# Design review: a helical minibinder against chorismate mutase

The binder covered a largely helical surface of chorismate mutase, where methionine, leucine and threonine side chains lay among charged groups, with loops at the edges. The binder itself had 65 residues and met this surface with two helices. All structures and binding effects described here were predicted by computation, and none was measured in an experiment.

Target sequence: MGRKITGKLLILAWLFSSTTGLARSIPSEDIASLINQRLSYMKDVAGYKANHHLAIEDLPQEAKVLANAMREAATLGLDGESVKPFIQAQMDTAKAIQYRYRADWLSMPEKGWQPESLEQVRAKISMLNTTILTDIRTQLTAGDPLTDKAAFMKRLNQTNLRDSDKEHLWYSLKKITLKKYPDPVNHTV

Starting binder sequence: QTPSDIVMEMIGQSKRAIMQALNAGAPPEIVQALKDTNETLMEIFFELMEIEEELEARRRGGRRR

Modelled complex:
């Protein structure tokens, strides 16, 4: 269906006239910073779940999060299937941090600390999820491959985050590819 | 650099602005205005991607239309 693009053309003209000199101020490790920031909220998530006697793992919900992330990745021009290992690595790492906090708190409770509200934390995590995918797409289209594993791992510095988690994130992140143009041979294949 | 690549960079900056507003505890109306801008940019991006995919298919000669 044809859409009216008159308003969109005006928005594009405004953006073009105000975007002169788009400075690439995003260093190659900005994706690592975003991942680290997302992981920093896992303490709050663990605290909320502890206070409400909720399980850390929720496989039906995790399946929904994965499907949504793959669909969003496709909308952003990424190969949705290639994103799957990375999204799973993020969820596995988040669960691992939460379990490690819950274990720590059995003998070392943090008196006086309370988690940020789940609503605010989820809003921030949601924005981080989509921003990470956006930056991955931008980096791939710029032809700027991830090559510095040591810098990536050094940037991931959360309590209860292990090197094996960081490696899992690194290798799954490197599997992500741009969407290919389809060859319309057969819909059933 | 394609037009959709330029818009994607704007989308990235717009999402960072939303994150900054959330981290600063900005009023919900400010956060929503930033989200509306991001949604508009995403719509523009989607339209550009569709156009660019059509043009690329024609350039490859895989479809003569």
């Amino acid at each position: 269906m044809g859409r009216k693009i008159t308003g969109k053309l005006l928005i594009l003209a405004w953006l073009f006239s105000s975007t002169t000199g788009l400075a690439r101020s995003i260093p190659s490790e900005d994706i690592a910073s975003l991942i680290n920031q997302r992981l920093s909220y896992m303490k709050d998530v663990a605290g909320y779940k502890a206070n409400h006697h909720l399980a850390i793992e929720d496989l039906p919900q995790e399946a929904k999060v994965l499907a949504n992330a793959m669909r969003e990745a496709a909308t952003l021009g990424l190969d949705g299937e290639s994103v799957k290992p990375f999204i799973q690595a993020q969820m596995d790492t988040a669960k691992a941090i939460q379990y490690r906090y819950r274990a720590d708190w059995l003998s070392m409770p943090e008196k006086g600390w309370q988690p940020e509200s789940l609503e605010q934390v989820r809003a921030k995590i949601s924005m981080l999820n989509t921003t990470i995918l956006t930056d991955i797409r931008t980096q791939l289209t710029a032809g700027d491959p991830l090559t510095d594993k040591a810098a990536f791992m050094k940037r991931l510095n959360q309590t209860n985050l292990r090197d094996s988690d960081k490696e899992h994130l690194w290798y799954s992140l490197k599997k992500i590819t741009l969407k290919k143009y389809p060859d319309p041979v057969n819909h059933t294949v | 650099q394609t037009p959709s690549d330029i818009v994607m960079e704007m989308i990235g900056q717009s999402k960072r602005a939303i994150m900054q507003a959330l981290n600063a505890g900005a009023p919900p109306e400010i956060v929503q205005a930033l989200k509306d801008t991001n949604e508009t940019l995403m719509e523009i991006f989607f339209e550009l991607m569709e156009i660019e995919e059509e043009l690329e298919a024609r350039r490859r000669g895989g479809r003569r239309r």

Each round introduced one or more mutations into the template, meaning the best design up to that point, and the variant was compared with that template.

## 1. Met8→Gly

Met8→Gly was predicted to impair binding severely. In the template, Met8 on the binder's first helix lay against Leu76, Thr134 and Arg137 of the target. The glycine variant could not be placed reliably, so its contacts were unknown. Removing the side chain probably left this patch uncovered, and glycine may also have loosened the helix. The starting design remained the template.

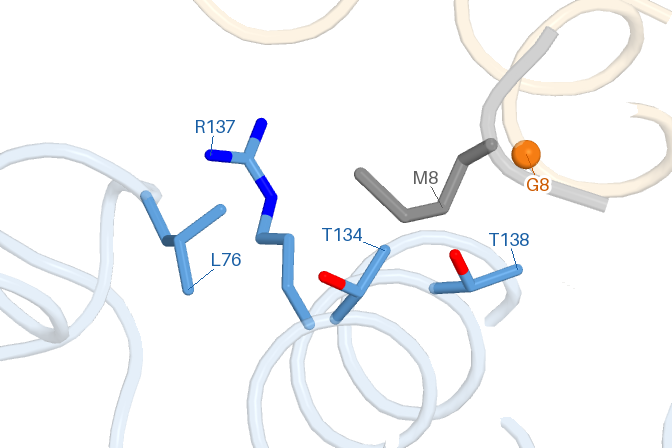
Binder Met8→Gly, with the old side chain in gray, the new residue in orange, and target Leu76, Thr134, Arg137 and Thr138 in blue. These views use one predicted model apiece and draw its polar contacts as dashes; only those that persist from model to model count as bonds in the text.

## 2. Met19→Gly

With Met19→Gly, the design was expected to be a far weaker binder. Met19, further along the first helix, had rested on target Met127, Leu128 and Thr131, a mostly nonpolar patch well suited to a flexible hydrophobic side chain. No dependable binding arrangement emerged for the variant, plausibly because that packing was gone. Methionine was retained.

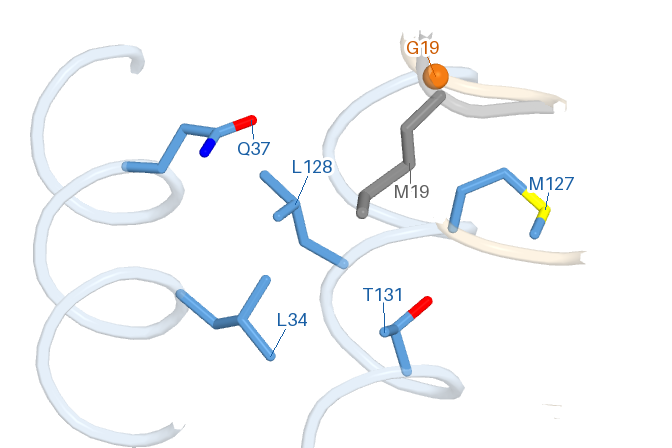
Binder Met19→Gly, overlaid on the template's pose, with target Met127, Leu128 and Thr131.

## 3. Met19→Phe/Glu43→Asn/Phe45→Leu

Met19→Phe/Glu43→Asn/Phe45→Leu was predicted to diminish binding greatly. The first mutation put a rigid ring where methionine had met target Met127, Leu128 and Thr131. On the binder's second helix, Phe45 had leaned on target Leu76 and Arg137, while Glu43 had no consistent partner.

The variant's position on the target was uncertain. A poorly fitting ring at position 19 or reduced coverage at position 45 could have been responsible, but the effects could not be separated. None of the mutations was kept.

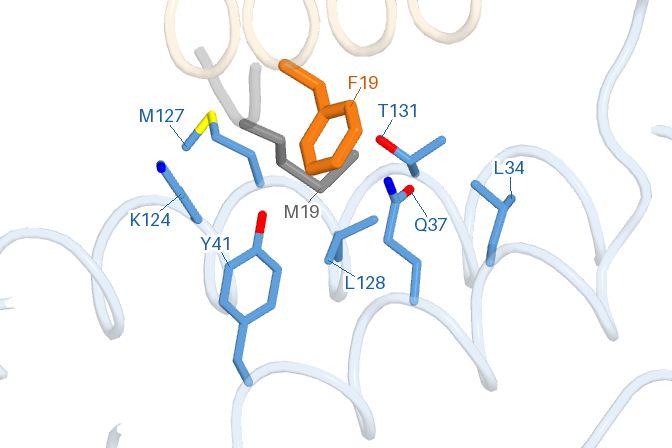
Binder Met19→Phe among target residues including Lys124, Met127, Leu128 and Thr131.

## 4. Met8→Trp

The Met8→Trp variant was predicted to bind much more weakly. Tryptophan offered ample hydrophobic surface in place of the methionine beside target Leu76, Thr134 and Arg137, yet no convincing complex was obtained. Together with the glycine result, this suggested a site that needed filling but had limited room. The template was unchanged.

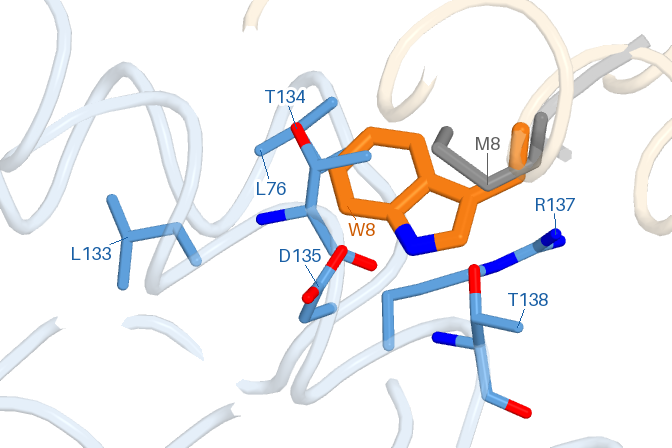
Binder Met8→Trp, superimposed on the template's pose, near target Leu76, Thr134, Arg137 and Thr138.

## 5. Leu22→Tyr

The modelled interface deteriorated sharply with Leu22→Tyr. Binder Leu22, late in the first helix, had nestled against target Ala123, Lys124 and Met127. The variant had no trustworthy placement from which to read new contacts. Tyrosine's longer, flatter side chain and polar tip may have been a poor match for a spot that accommodated compact leucine. The mutation was dropped.

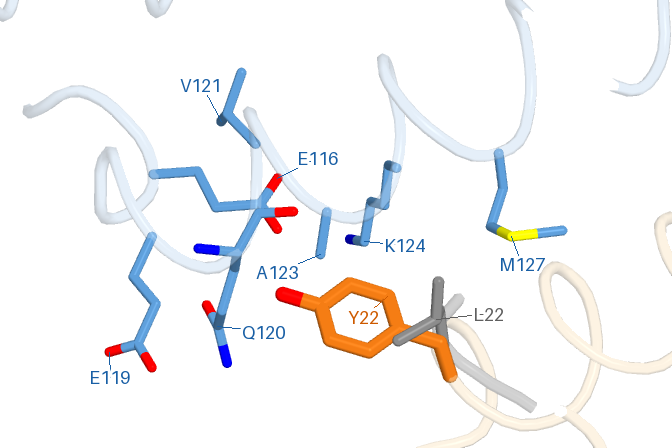
Binder Leu22→Tyr, overlaid on the template's pose, with target residues including Ala123, Lys124 and Met127.

## 6. Asn23→Tyr

Asn23→Tyr was predicted to impair binding heavily. In the template, this first-helix asparagine formed a hydrogen bond with target Tyr41. The variant did not settle into a credible complex. A large aromatic ring could have crowded the site as well as breaking the bond, although neither effect could be confirmed. Asparagine stayed.

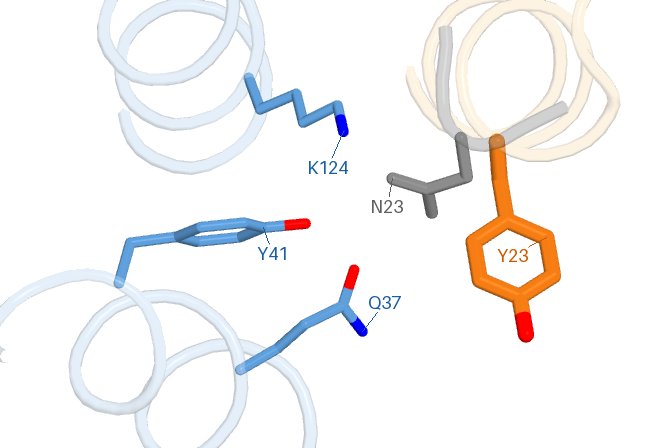
Binder Asn23→Tyr, superimposed on the template's pose, beside target Gln37, Tyr41 and Lys124.

## 7. Phe46→Ser

Phe46→Ser was predicted to improve binding. Phe46, on the binder's second helix, had only grazed target Thr75, and the serine made no persistent contact in this model. Elsewhere, binder Lys15 stopped packing against target Thr131.

These contacts did not explain the gain. One possibility was that the bulky ring had hindered the seating of the helix while contributing little itself. The Ser46 variant became the template.

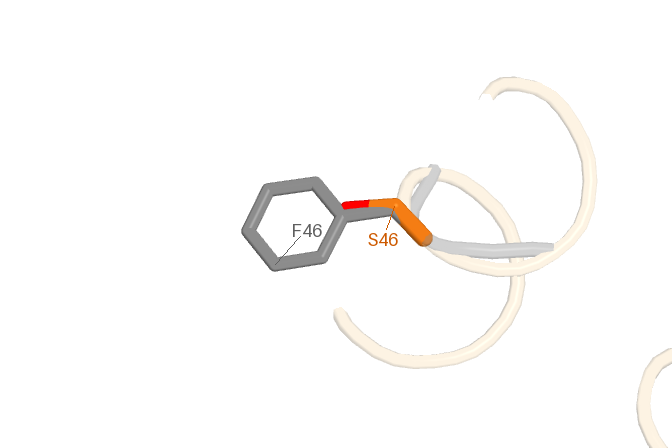
Binder Phe46→Ser, with the earlier binder overlaid on the new pose and no target residue near enough to be drawn.

## 8. Met49→Leu

Met49→Leu was predicted to diminish binding. Met49 on the second helix had brushed target Gly77, Arg137 and Tyr181, and leucine made similarly faint contact with target Leu76, Gly77 and Arg137. The shorter side chain no longer reached the target's tyrosine, but so small a difference offered no firm explanation. The template kept Met49.

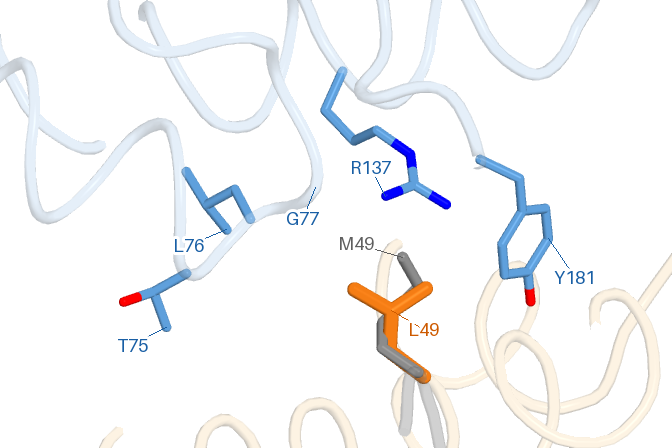
Binder Met49→Leu with target Thr75, Leu76, Gly77, Arg137 and Tyr181.

## 9. Asp5→Glu

The Asp5→Glu variant was expected to be a weaker binder. Asp5, early in the first helix, had formed a salt bridge with target Arg137, whereas glutamate lay against target Thr141. Packing was also lost between binder Met8 and target Thr134, binder Phe45 and target Arg137, and binder Glu56 and target Tyr181. Binder Lys15 gained a hydrogen bond to the backbone of target Thr130.

Because the charge was unchanged, the extra methylene presumably upset the geometry around the arginine. The mutation was not carried forward.

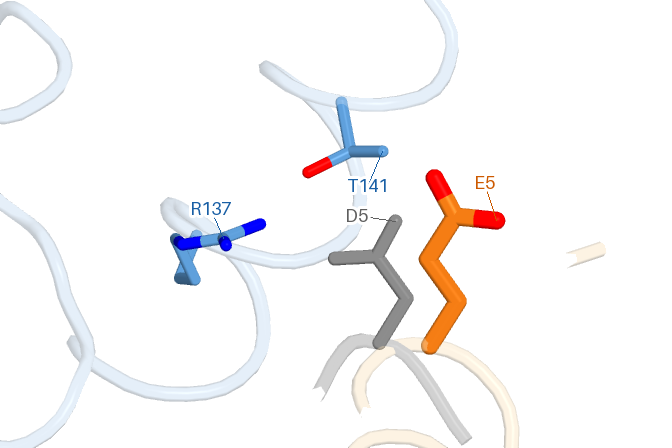
Binder Asp5→Glu beside target Arg137 and Thr141.

## 10. Lys15→Gln

Lys15→Gln was predicted to boost binding. In the middle of the first helix, lysine had packed against target Met127 and Thr130 and hydrogen-bonded to Thr130 and Thr134. Glutamine kept the bond to target Thr134 and lay against Met127, Thr131 and Thr134. A neutral amide may have suited this threonine-rich patch because it can hydrogen-bond without the cost of partly burying a charge.

The binder also shifted, bringing its Met19 against target Lys124 and its Met42 against target Thr75 and Thr130. It gave up the salt bridges from Asp5 to target Arg137 and from Arg16 to target Asp135, along with the packing of Met8 against target Thr134. The gain may therefore have reflected the overall seating as well as the local chemistry. This variant became the template.

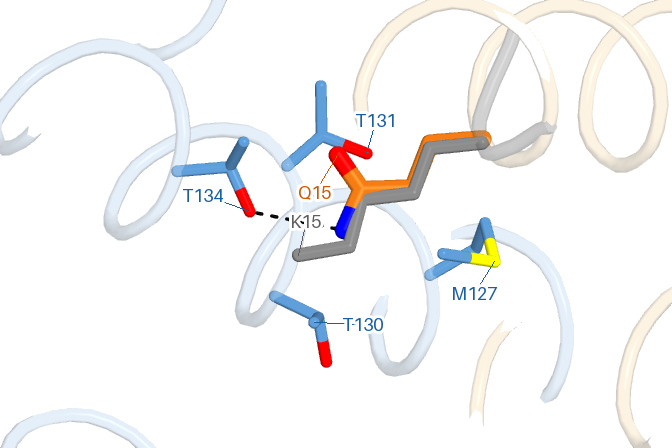
Binder Lys15→Gln, with the earlier binder overlaid on the new pose, near target Met127, Thr130, Thr131 and Thr134.

## 11. Glu9→Arg/Leu41→Tyr/Ile44→Leu

With Glu9→Arg/Leu41→Tyr/Ile44→Leu, the modelled interface deteriorated. Glu9 on the first helix had only skimmed target Ile26, and arginine found no lasting partner. Positions 41 and 44 on the second helix had no stable target contact before or after.

The binder moved, restoring the salt bridge from its Arg16 to target Asp135 and the contact of its Glu56 with target Tyr181, while its Met42 left target Thr130. The harm seemed indirect and could not be assigned to any one mutation. The template stood.

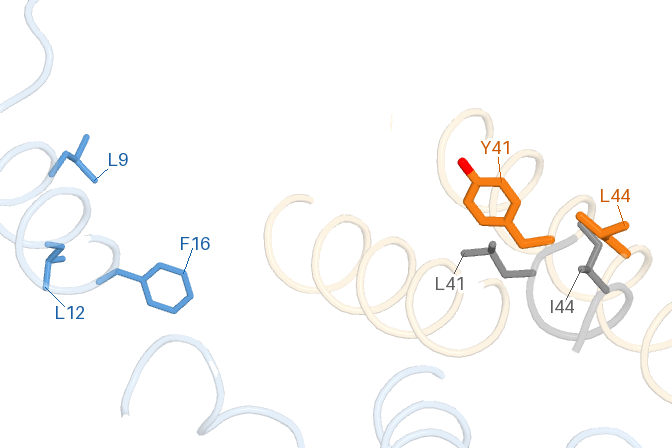
Binder Leu41→Tyr/Ile44→Leu with target Leu9, Leu12 and Phe16.

## 12. Met19→Ile/Leu22→Asp/Asn23→Tyr

The Met19→Ile/Leu22→Asp/Asn23→Tyr variant was predicted to bind far more weakly. All three mutations lay on the first helix. Isoleucine kept methionine's contacts with target Met127 and Leu128 but exchanged Lys124 for Thr131. Aspartate scarcely reached target Lys124, where leucine had covered both Ala123 and Lys124. Tyrosine lost the hydrogen bond that binder Asn23 made to target Lys124 in this template.

As the binder shifted, its Asp5 regained target Arg137 and Thr141 and its Met8 regained target Thr134, but its Met42 parted from target Thr75 and Thr130. A weakened hold around target Lys124 was a plausible shared cause, and placing a negative charge nearby produced no salt bridge to compensate. The set was discarded.

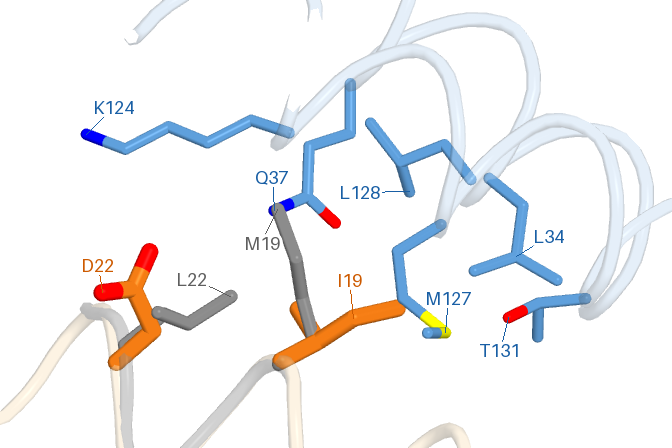
Binder Met19→Ile/Leu22→Asp, with the earlier binder overlaid on the new pose, near target Lys124, Met127, Leu128 and Thr131.

## 13. Met19→Ala

Met19→Ala was predicted to diminish binding drastically. Methionine had spanned target Lys124, Met127 and Leu128, whereas alanine maintained no contact. The binder shifted, with its Met8 gaining target Thr134 and its Met42 losing target Thr75. Since alanine favors helices, this result pointed to missing side-chain packing more clearly than the glycine variant had. Met19 was retained.

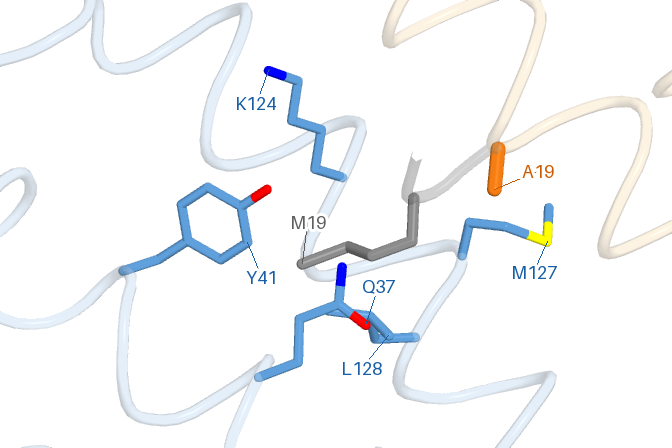
Binder Met19→Ala with target Gln37, Tyr41, Lys124, Met127 and Leu128.

## 14. Met8→Leu/Met10→Leu/Met49→Leu

The modelled interface improved with Met8→Leu/Met10→Leu/Met49→Leu. In the template, Met8 was only loosely in touch with target Leu76, Thr134, Arg137 and Thr138, while leucine packed against Arg137 and Thr138. Also on the first helix, Met10 had rested on target Phe16, but Leu10 had no regular partner. On the second helix, Leu49 turned a glancing contact with target Arg137 into steady packing. Binder Gln13 additionally met target Leu22.

Closer packing around the arginine's hydrocarbon stem may have helped, though no single mutation could be credited. Met49→Leu alone had been predicted to impair binding in round 8, so either its effect depended on context or the other mutations outweighed it. All three entered the template.

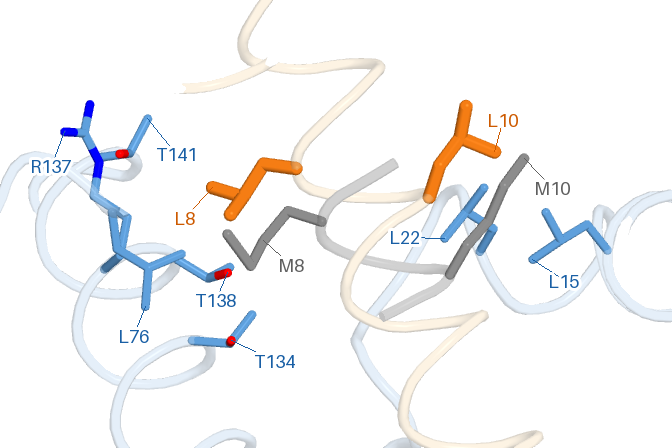
Binder Met8→Leu/Met10→Leu with target residues including Leu15, Leu22, Arg137 and Thr138.

## 15. Glu53→Val

Glu53→Val was predicted to leave binding essentially unchanged. Both side chains at this second-helix position lay against target Tyr181, suggesting that the contact did not require a negative charge. Elsewhere, binder Gln13 lost touch with target Leu22. The template kept Glu53.

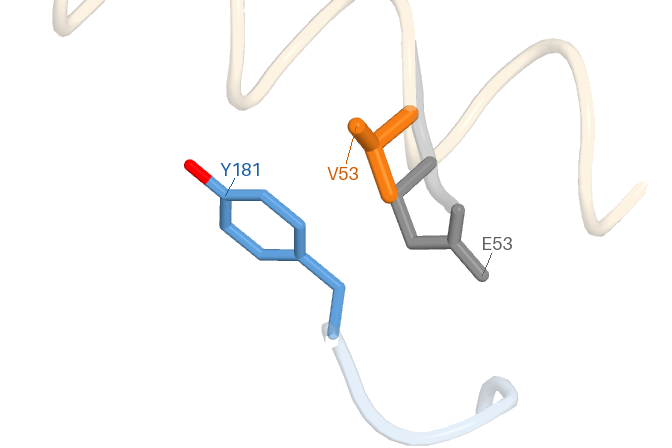
Binder Glu53→Val beside target Tyr181.

## The resulting design and the target's preferences

The best design was the template from round 14, carrying Met8→Leu/Met10→Leu/Lys15→Gln/Phe46→Ser/Met49→Leu. It was expected to be a far stronger binder than the starting design, and its interface was modelled with confidence.

Final binder sequence: QTPSDIVLELIGQSQRAIMQALNAGAPPEIVQALKDTNETLMEIFSELLEIEEELEARRRGGRRR

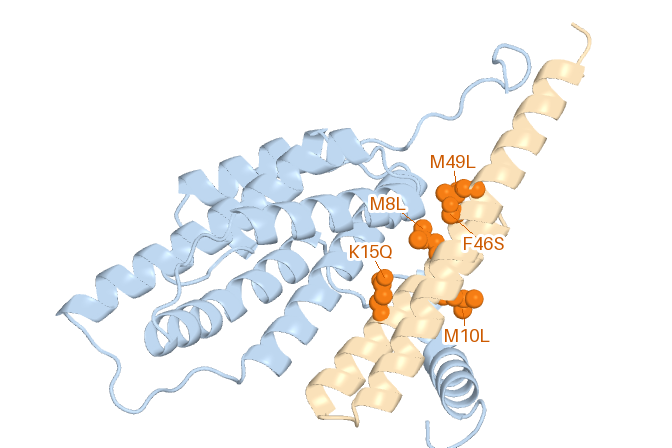
The whole final complex, with the target in pale blue, the binder in pale orange, and side chains that differ from the start as orange spheres.

The predictions favored a first helix that followed the target from Ala123 to Thr138. Binder Met19 and Leu22 supplied aliphatic packing around target Ala123, Lys124 and Met127, supported by binder Ile18. A neutral hydrogen-bonding residue was preferred at binder position 15, facing target Thr134, and a medium-sized hydrophobic residue at position 8, beside target Arg137 and Thr138.

On the second helix of the favored design, Met42, Phe45 and Leu49 together covered target Thr75, Leu76, Thr130 and Arg137, and the small Ser46 ended up against target Thr75. Binder position 53 accepted either glutamate or valine. Binder Ala17, Leu34 and Thr37 also met the target around Ile11 and Trp14, though these positions were never varied.

The predictions argued against glycine at binder position 8, glycine or alanine at 19, glutamate at 5, and the large aromatics tried at 8, 22 and 23. Overall, they favored closely fitted aliphatic side chains around a neutral polar center, even where some salt bridges were given up.